# An antibody Fv against a FeoA-like domain

The target is a ferrous iron transporter FeoA-like domain-containing protein from the FCB group of bacteria.

Target sequence: MESNSKLPQQTMPLTKWIAGEEGVIEAIEGSNRLALRLREVGAVPGALVRILRTGCPVIIQVGTSRFCLRNVDAGCIRGRRAA

Starting Fv: VH: EVQLQESGPSLVKPSQTLSLTCSVTGDNNIFYFLSWIRKFPGNKLEYMGYIDFFGEKGYHPSLKSRISITRDTSKNQYYLQLNSVTTEDTATYYCARDFYDYWGQGTSVTVSS VL: DIVLTQSPATLSVTPGDSVSLSCRASQSVGRFLHWYQQKSHESPRLLIKYATERASGIPSRFSGSGSGTDFTLSINSVETEDFGMYFCQQDRSDLHTFGGGTKLEIK

The predicted pose of the binder on its target:
């Protein structure tokens, strides 16, 4: 069956999500420094994330913790939103 | 309950450095954005700059050569340093957290001989 | 940087009047435009976020509209407690900017 009438949920930068959306982090695209700092707080590929605020800053929730990120840093975090 | 409080001198002479402290209490979540904003006589507001959770900073271009924003996470304190002040730096200085839902009460600074 | 121009600078009204305050951005900020109220000797208070969403605890007489470059804050039936300064602010970029403010004063 070949059908392109609906696309699957795409991996997208967190800056393309809207407040209230949840999903899974799939990749960190950015400096090794950014990736290391995100790992220290559990914001790594496989982690569940929810967007609390868009704009500058972006606020995300990972587990019970909230993180305020610069827009450029949030743009380096890619994930797949839940349906 | 989150509270922010600015502190520092109320009078600074021209050409000196203005140093202010923002103390944050009532929340031990250190994963937030801290901004400095000032209100001039005549009620204009200016965003001066920020420091984020990772210690990355961004400054207003007109201030970039004279401003420094730093922090001490162990004390939950944030610092503003503004070098080479002039009378045009006379303002009320605020610190504000996250998306501006927590503001300090402001501290009035006069730059005068 | 993104310049926000507010008009009018001063608006003199009688309690019960309905008013509109304008904010114009020098380039599109989408819906990343927020409105604050500041009364004398107080810190700013968030009224409207994302152009149209009332912040928690804000009375329904306040409403916001617009997107892109042209934004309006409306106050239906002004109350005596509403007098003070009103600022728009954008966070489309990490370098936030504020408008010059509109003073709402009693006639």
């Amino acid at each position: 069956m070949e059908s392109n009438s609906k696309l699957p949920q795409q991996t997208m930068p967190l800056t393309k999500w809207i407040a209230g959306e949840e999903g899974v982090i799939e990749a960190i695209e950015g400096s090794n420094r950014l990736a290391l700092r995100l790992r220290e707080v559990g914001a790594v590929p496989g982690a569940l994330v929810r967007i609390l605020r868009t704009g500058c800053p972006v606020i995300i929730q990972v587990g019970t913790s909230r993180f305020c990120l610069r827009n450029v840093d949030a743009g380096c975090i890619r994930g797949r939103r839940a349906a | 309950e989150v509270q922010l409080q600015e502190s520092g001198p109320s009078l600074v002479k021209p050409s000196q450095t203005l140093s202010l402290t923002c103390s944050v209490t009532g929340d031990n979540n250190i994963f937030y954005f801290l901004s400095w904003i000032r209100k001039f006589p005549g009620n204009k507001l200016e965003y001066m700059g920020y420091i984020d959770f990772f210690g990355e900073k961004g400054y207003h271009p007109s201030l970039k050569s004279r401003i420094s924003i730093t922090r001490d996470t162990s004390k939950n304190q944030y610092y503003l340093q503004l070098n080479s002040v002039t009378t045009e730096d006379t303002a009320t200085y605020y610190c504000a957290r996250d998306f501006y839902d927590y503001w300090g009460q402001g501290t009035s600074v006069t730059v005068s001989s | 940087d993104i310049v926000l121009t507010q008009s009018p600078a001063t608006l003199s009204v009688t309690p019960g009047d309905s008013v509109s305050l304008s904010c114009r951005a020098s380039q599109s900020v989408g819906r990343f435009l927020h409105w604050y109220q500041q009364k004398s000797h107080e810190s700013p208070r968030l009224l409207i976020k994302y152009a149209t969403e009332r912040a928690s605890g804000i009375p329904s007489r306040f409403s916001g509209s617009g997107s892109g470059t042209d934004f309006t804050l409306s106050i239906n039936s002004v109350e005596t407690e509403d007098f003070g300064m009103y600022f728009c602010q954008q966070d489309r970029s990490d370098l936030h900017t504020f408008g010059g403010g509109t003073k709402l004063e009693i006639k």

Binder residues are marked HC (heavy chain) or LC (light chain) and numbered sequentially along each chain; unmarked residues belong to the target. All structures and binding effects here are model predictions, and experiments might show otherwise.

The starting HC lies across the target's F67–R70 stretch and reaches the helix bearing R37. HC D52 and HC E56 form salt bridges with R70 and R37, while HC F99 rests on R53 and I59. The LC meets the T54–C56 loop, with LC D91 pairing with R53 and LC D94 hydrogen-bonding to the N71 backbone.

## The LC at the T54–C56 loop

The first variant, LC F32V/Y50R, is inferior to the start by the score. Originally, LC F32 packs against T54 and G55, and LC Y50 hydrogen-bonds to the T54 backbone. The variant cannot be placed reliably, so its contacts are unknown. Removing both rings may leave this loop poorly supported.

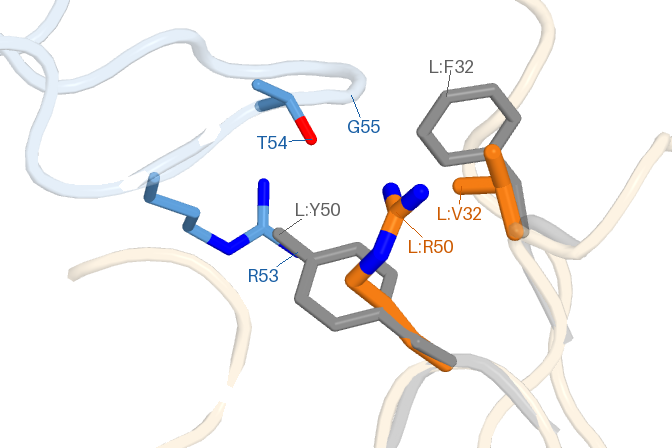
LC F32V/Y50R overlaid on the earlier pose near R53, T54 and G55, with old side chains gray, new ones orange and target residues blue. Throughout, dashed lines are the polar contacts of just the one model drawn; the discussion ignores those that don't recur across predictions.

With LC D91E, predicted affinity increases. The salt bridge to R53 persists, while the backbone hydrogen bond and packing with C56 disappear. The longer acid may reach R53 more comfortably, though the contacts alone do not explain the gain. This variant becomes the current lead.

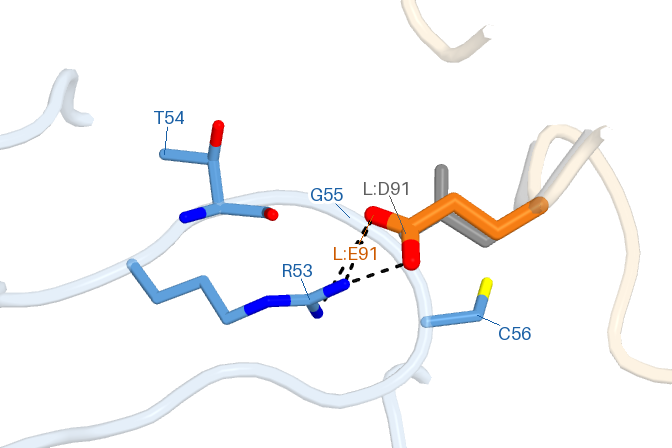
LC D91E beside R53, T54, G55 and C56.

## The HC over P57, F67 and the R37 helix

HC F33Y/F53L with LC E91D is expected to be a weaker binder than the current lead. HC Y33 keeps the phenylalanine's contacts with P57 and C68 but gives up L69 and R70, and HC 53 moves from V41 to F67 and L69. LC D91 regains its backbone bond to C56, while HC F31 loses backbone bonds to R66 and C68. That loss may matter, but no single edit can be blamed.

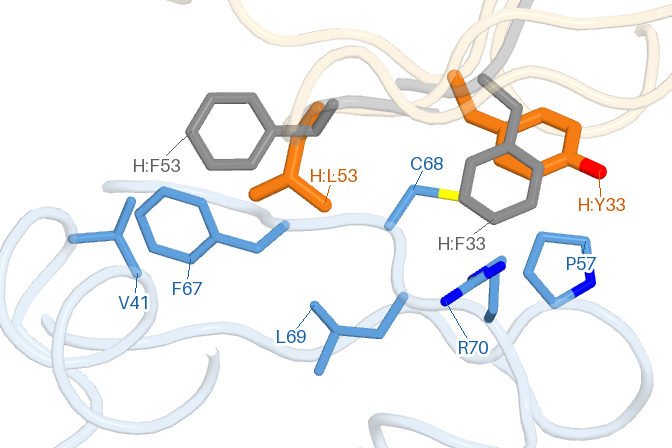
HC F33Y/F53L with V41, P57 and F67–R70.

HC F33Y/Y100D with LC E91D is superior by the score. HC Y33 now packs only on P57, and HC 100 has no persistent target contact before or after. LC D91 keeps the R53 salt bridge and recovers both C56 contacts; HC F99 gains P57 and LC H96 gains packing on C56. A closer fit around this loop may be responsible. The previous variant shares two of these edits, so leaving HC F53 intact or adding HC D100 could make the difference. All three edits enter the current lead.

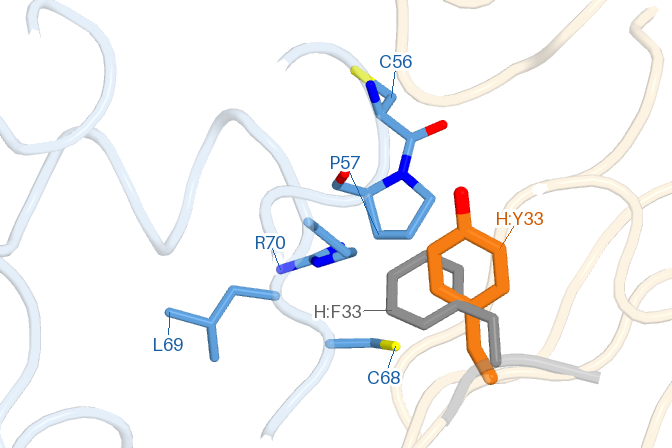
HC F33Y with C56, P57 and C68–R70.

HC N28L/F53Y leaves predicted affinity essentially unchanged, and is not kept. HC 28 makes no steady contact as either residue. Tyrosine at HC 53 packs on V41 and F67 just as phenylalanine does, suggesting room for the hydroxyl but little use for it.

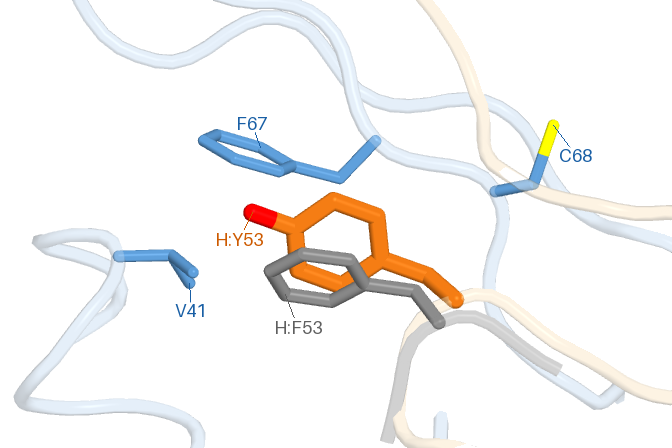
HC F53Y beside V41, F67 and C68.

HC Y32L/Y50I/F54Y is expected to hurt greatly. HC 32 goes from no steady contact to brushing I59, R66 and C68, while HC I50 loses the tyrosine's packing on R70. HC Y54 still packs and hydrogen-bonds at R37, but loses L38 and L69. HC E56 and LC D94 also lose their packing on R70. Poorer cover for this arginine and the two leucines is a plausible cause.

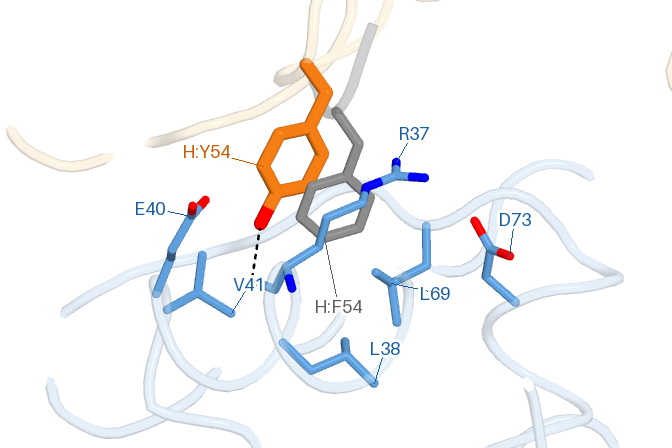
HC F54Y among R37, L38, E40, V41, L69 and D73.

## The CDR3 loops around C56 and P57

Predicted affinity decreases sharply with LC D94A. The aspartate packs against C56, R70 and N71 and hydrogen-bonds to the N71 backbone; alanine only grazes C56. LC D91 and LC H96 lose their C56 packing, and HC F54 trades its bond to R37 for contacts with L34 and D73. One small edit thus appears to disturb both chains.

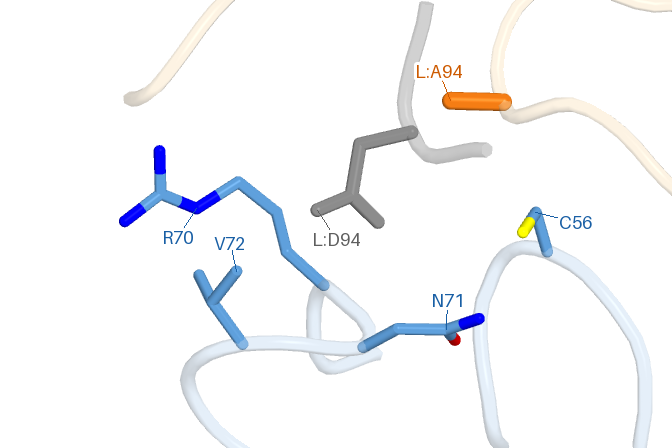
LC D94A near C56, R70, N71 and V72.

HC K57F with LC D94S is also far inferior by the score. HC 57 loses a faint contact with R70. LC S94, despite its hydroxyl, does not reproduce the N71 bond and only skims C56. Neighbouring C56 packing disappears again, as does the contact of HC F54 with L38. The resemblance to the alanine variant points toward LC 94, without clearing the HC edit.

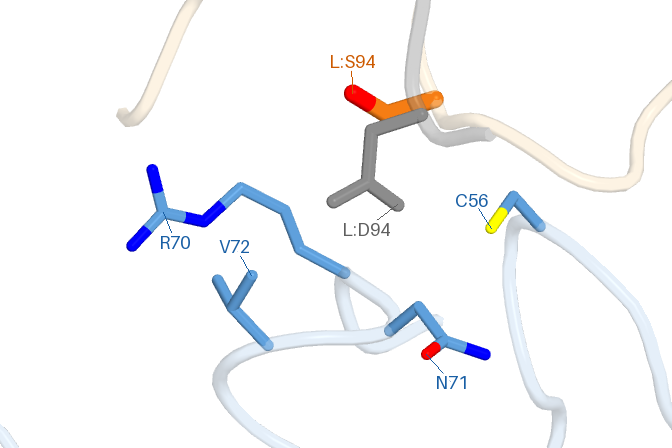
LC D94S near C56, R70, N71 and V72.

HC G55D/F99L with LC H96I is expected to be a much weaker binder. In the current lead, HC G55 has no steady contact, HC F99 lies against R53, P57, I59 and C68, and LC H96 packs on C56 and bonds to its backbone. No dependable pose emerges for the variant. Isoleucine cannot supply that side-chain hydrogen bond and leucine offers less surface than a ring, so either could contribute.

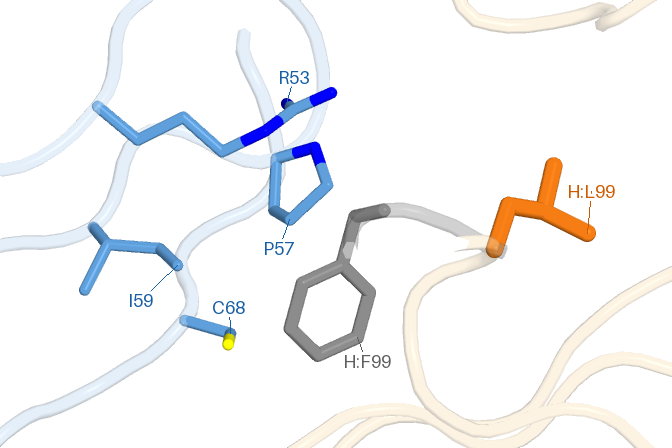
HC F99L overlaid on the earlier pose near R53, P57, I59 and C68.

## The HC along the R66–L69 strand

HC F31Q/F53L is expected to help. HC Q31 gives up the ring's contact with F67, and HC L53 keeps F67 but releases V41. LC D91 and LC H96 also lose their C56 packing, so that loss need not be harmful. These contacts do not explain the improvement, and HC F53L also appears in an earlier, inferior combination. The pair is carried into the current lead.

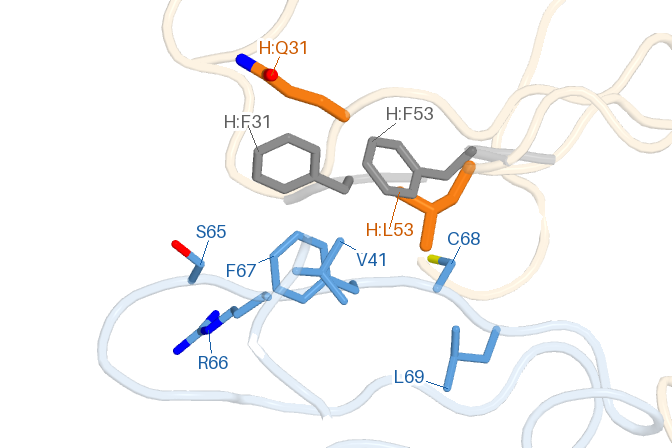
HC F31Q/F53L with V41 and S65–L69.

For HC F99L with LC S93N, predicted affinity decreases steeply. HC L99 touches R70 instead of the R53, P57, I59 and C68 patch, and LC 93 shifts its faint contact from C56 to R70. HC Y32 picks up C68, while HC D52 loses packing on R70. Both variants containing HC L99 fare badly, suggesting that the patch prefers a broad ring, though neither isolates the edit.

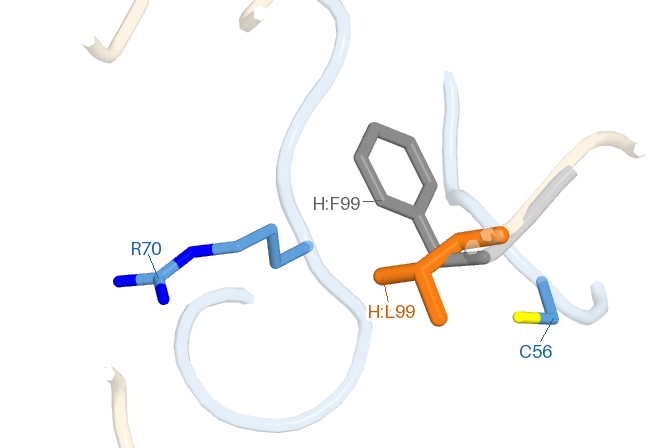
HC F99L near C56 and R70, with the earlier binder overlaid on the new pose.

HC Y33V with LC D94E is expected to hurt severely. HC 33, which packs on P57 and C68 in the current lead, now meets F67 and C68, and LC E94 retains only C56. The binder shifts: HC Y50 leaves R70 for C68, and HC I30 loses I59 and C68. Either edit could drive this rearrangement.

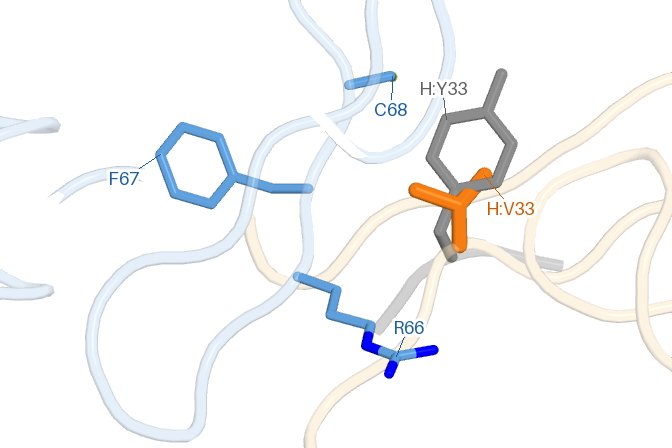
HC Y33V near R66, F67 and C68, with the earlier binder overlaid on the new pose.

HC Y33E/L53S is markedly inferior by the score. HC E33 loses P57, keeps C68 and forms a salt bridge with R70; HC S53 exchanges F67 packing for a hydrogen bond to the C68 backbone. LC D94 also pairs with R70 but loses its N71 bond. The new polar contacts apparently cannot repay the lost packing and the cost of shedding water.

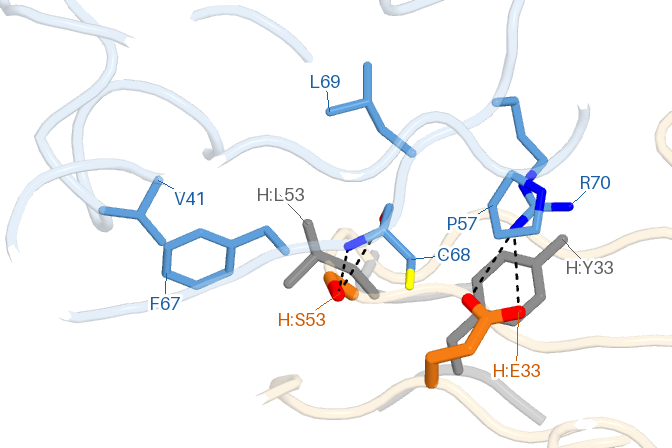
HC Y33E/L53S with V41, P57 and F67–R70.

## CDR-L3 between R53 and N71

LC D94W is expected to bind about as well as the current lead, which stays in place. Tryptophan loses the R70 and N71 contacts and makes only glancing contact with C56, much like alanine. The contacts do not explain why it is tolerated, but the result suggests that the N71 bond is not indispensable.

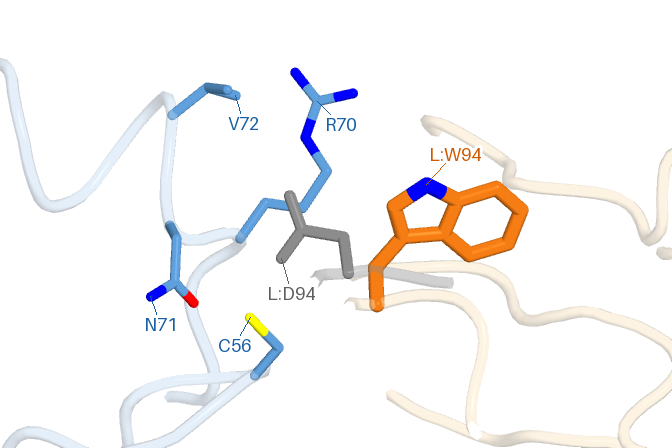
LC D94W near C56, R70, N71 and V72.

LC D91P/D94I brings a large decrease in predicted affinity, and its placement is uncertain. The edits remove the acid that pairs with R53 and the one that bonds to N71. Proline also lacks a backbone NH and may reshape the loop that meets C56.

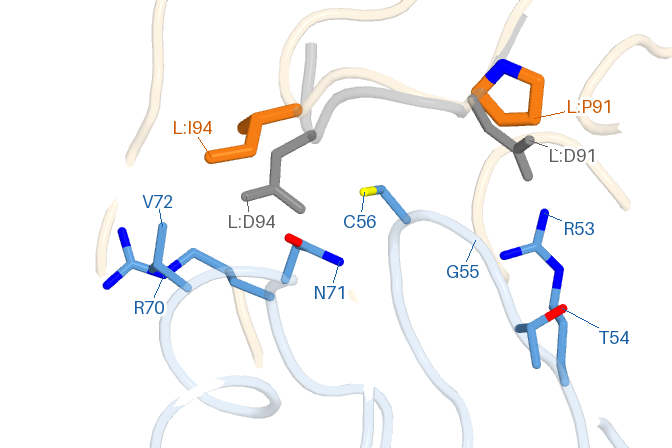
LC D91P/D94I overlaid on the earlier pose near R53–C56 and R70–V72.

LC D94E alone is expected to be a far weaker binder. Glutamate keeps C56 but loses R70 and N71, and HC I30 again leaves I59 and C68. Charge alone is evidently insufficient; the extra methylene may misplace the carboxylate. This edit could account for the earlier drop with HC Y33V, leaving the valine's effect unresolved.

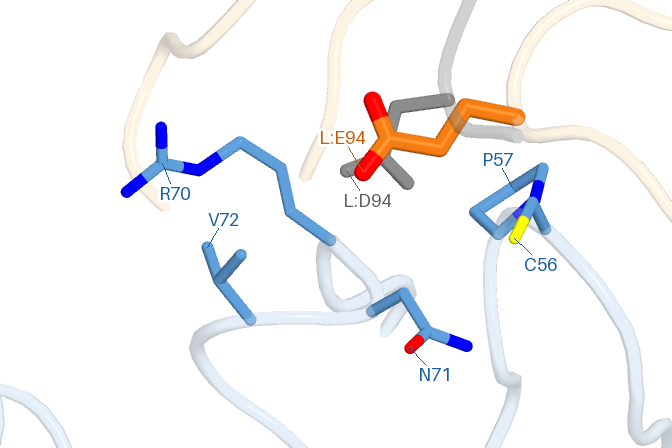
LC D94E near C56, P57, R70, N71 and V72.

## What the target wants

The best design carries HC F31Q/F33Y/F53L/Y100D, with the LC back at its starting sequence. It is far superior to the start by the score, and its interface is modelled with confidence.

Final Fv: VH: EVQLQESGPSLVKPSQTLSLTCSVTGDNNIQYYLSWIRKFPGNKLEYMGYIDLFGEKGYHPSLKSRISITRDTSKNQYYLQLNSVTTEDTATYYCARDFDDYWGQGTSVTVSS VL: DIVLTQSPATLSVTPGDSVSLSCRASQSVGRFLHWYQQKSHESPRLLIKYATERASGIPSRFSGSGSGTDFTLSINSVETEDFGMYFCQQDRSDLHTFGGGTKLEIK

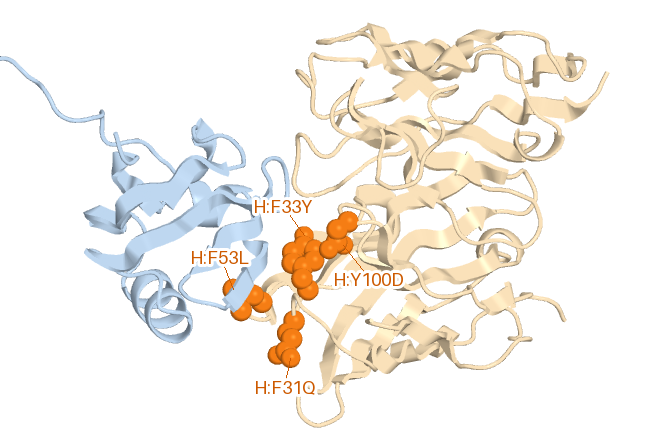
The final complex, with the target pale blue, the binder pale orange and side chains that differ from the start as orange spheres.

The predictions favor nonpolar cover for P57, I59, F67 and C68, provided by rings at HC 33 and HC 99, isoleucine at HC 30 and a hydrophobic residue at HC 53. They also favor retaining HC Y50 against R70, HC F54 against R37, L38 and L69, and LC F32, LC Y50 and LC H96 along the T54–C56 loop. These preferences rest on modelled contacts and combined edits.

Acids meet the surrounding arginines: either aspartate or glutamate at LC 91 for R53, and the unedited HC D52 and HC E56 for R70 and R37. The clearest preference is for aspartate at LC 94, which only tryptophan matches among the replacements tried. The predictions argue against alanine or glutamate there, against stripping the interface of its rings, and against trading nonpolar packing for extra salt bridges or hydrogen bonds.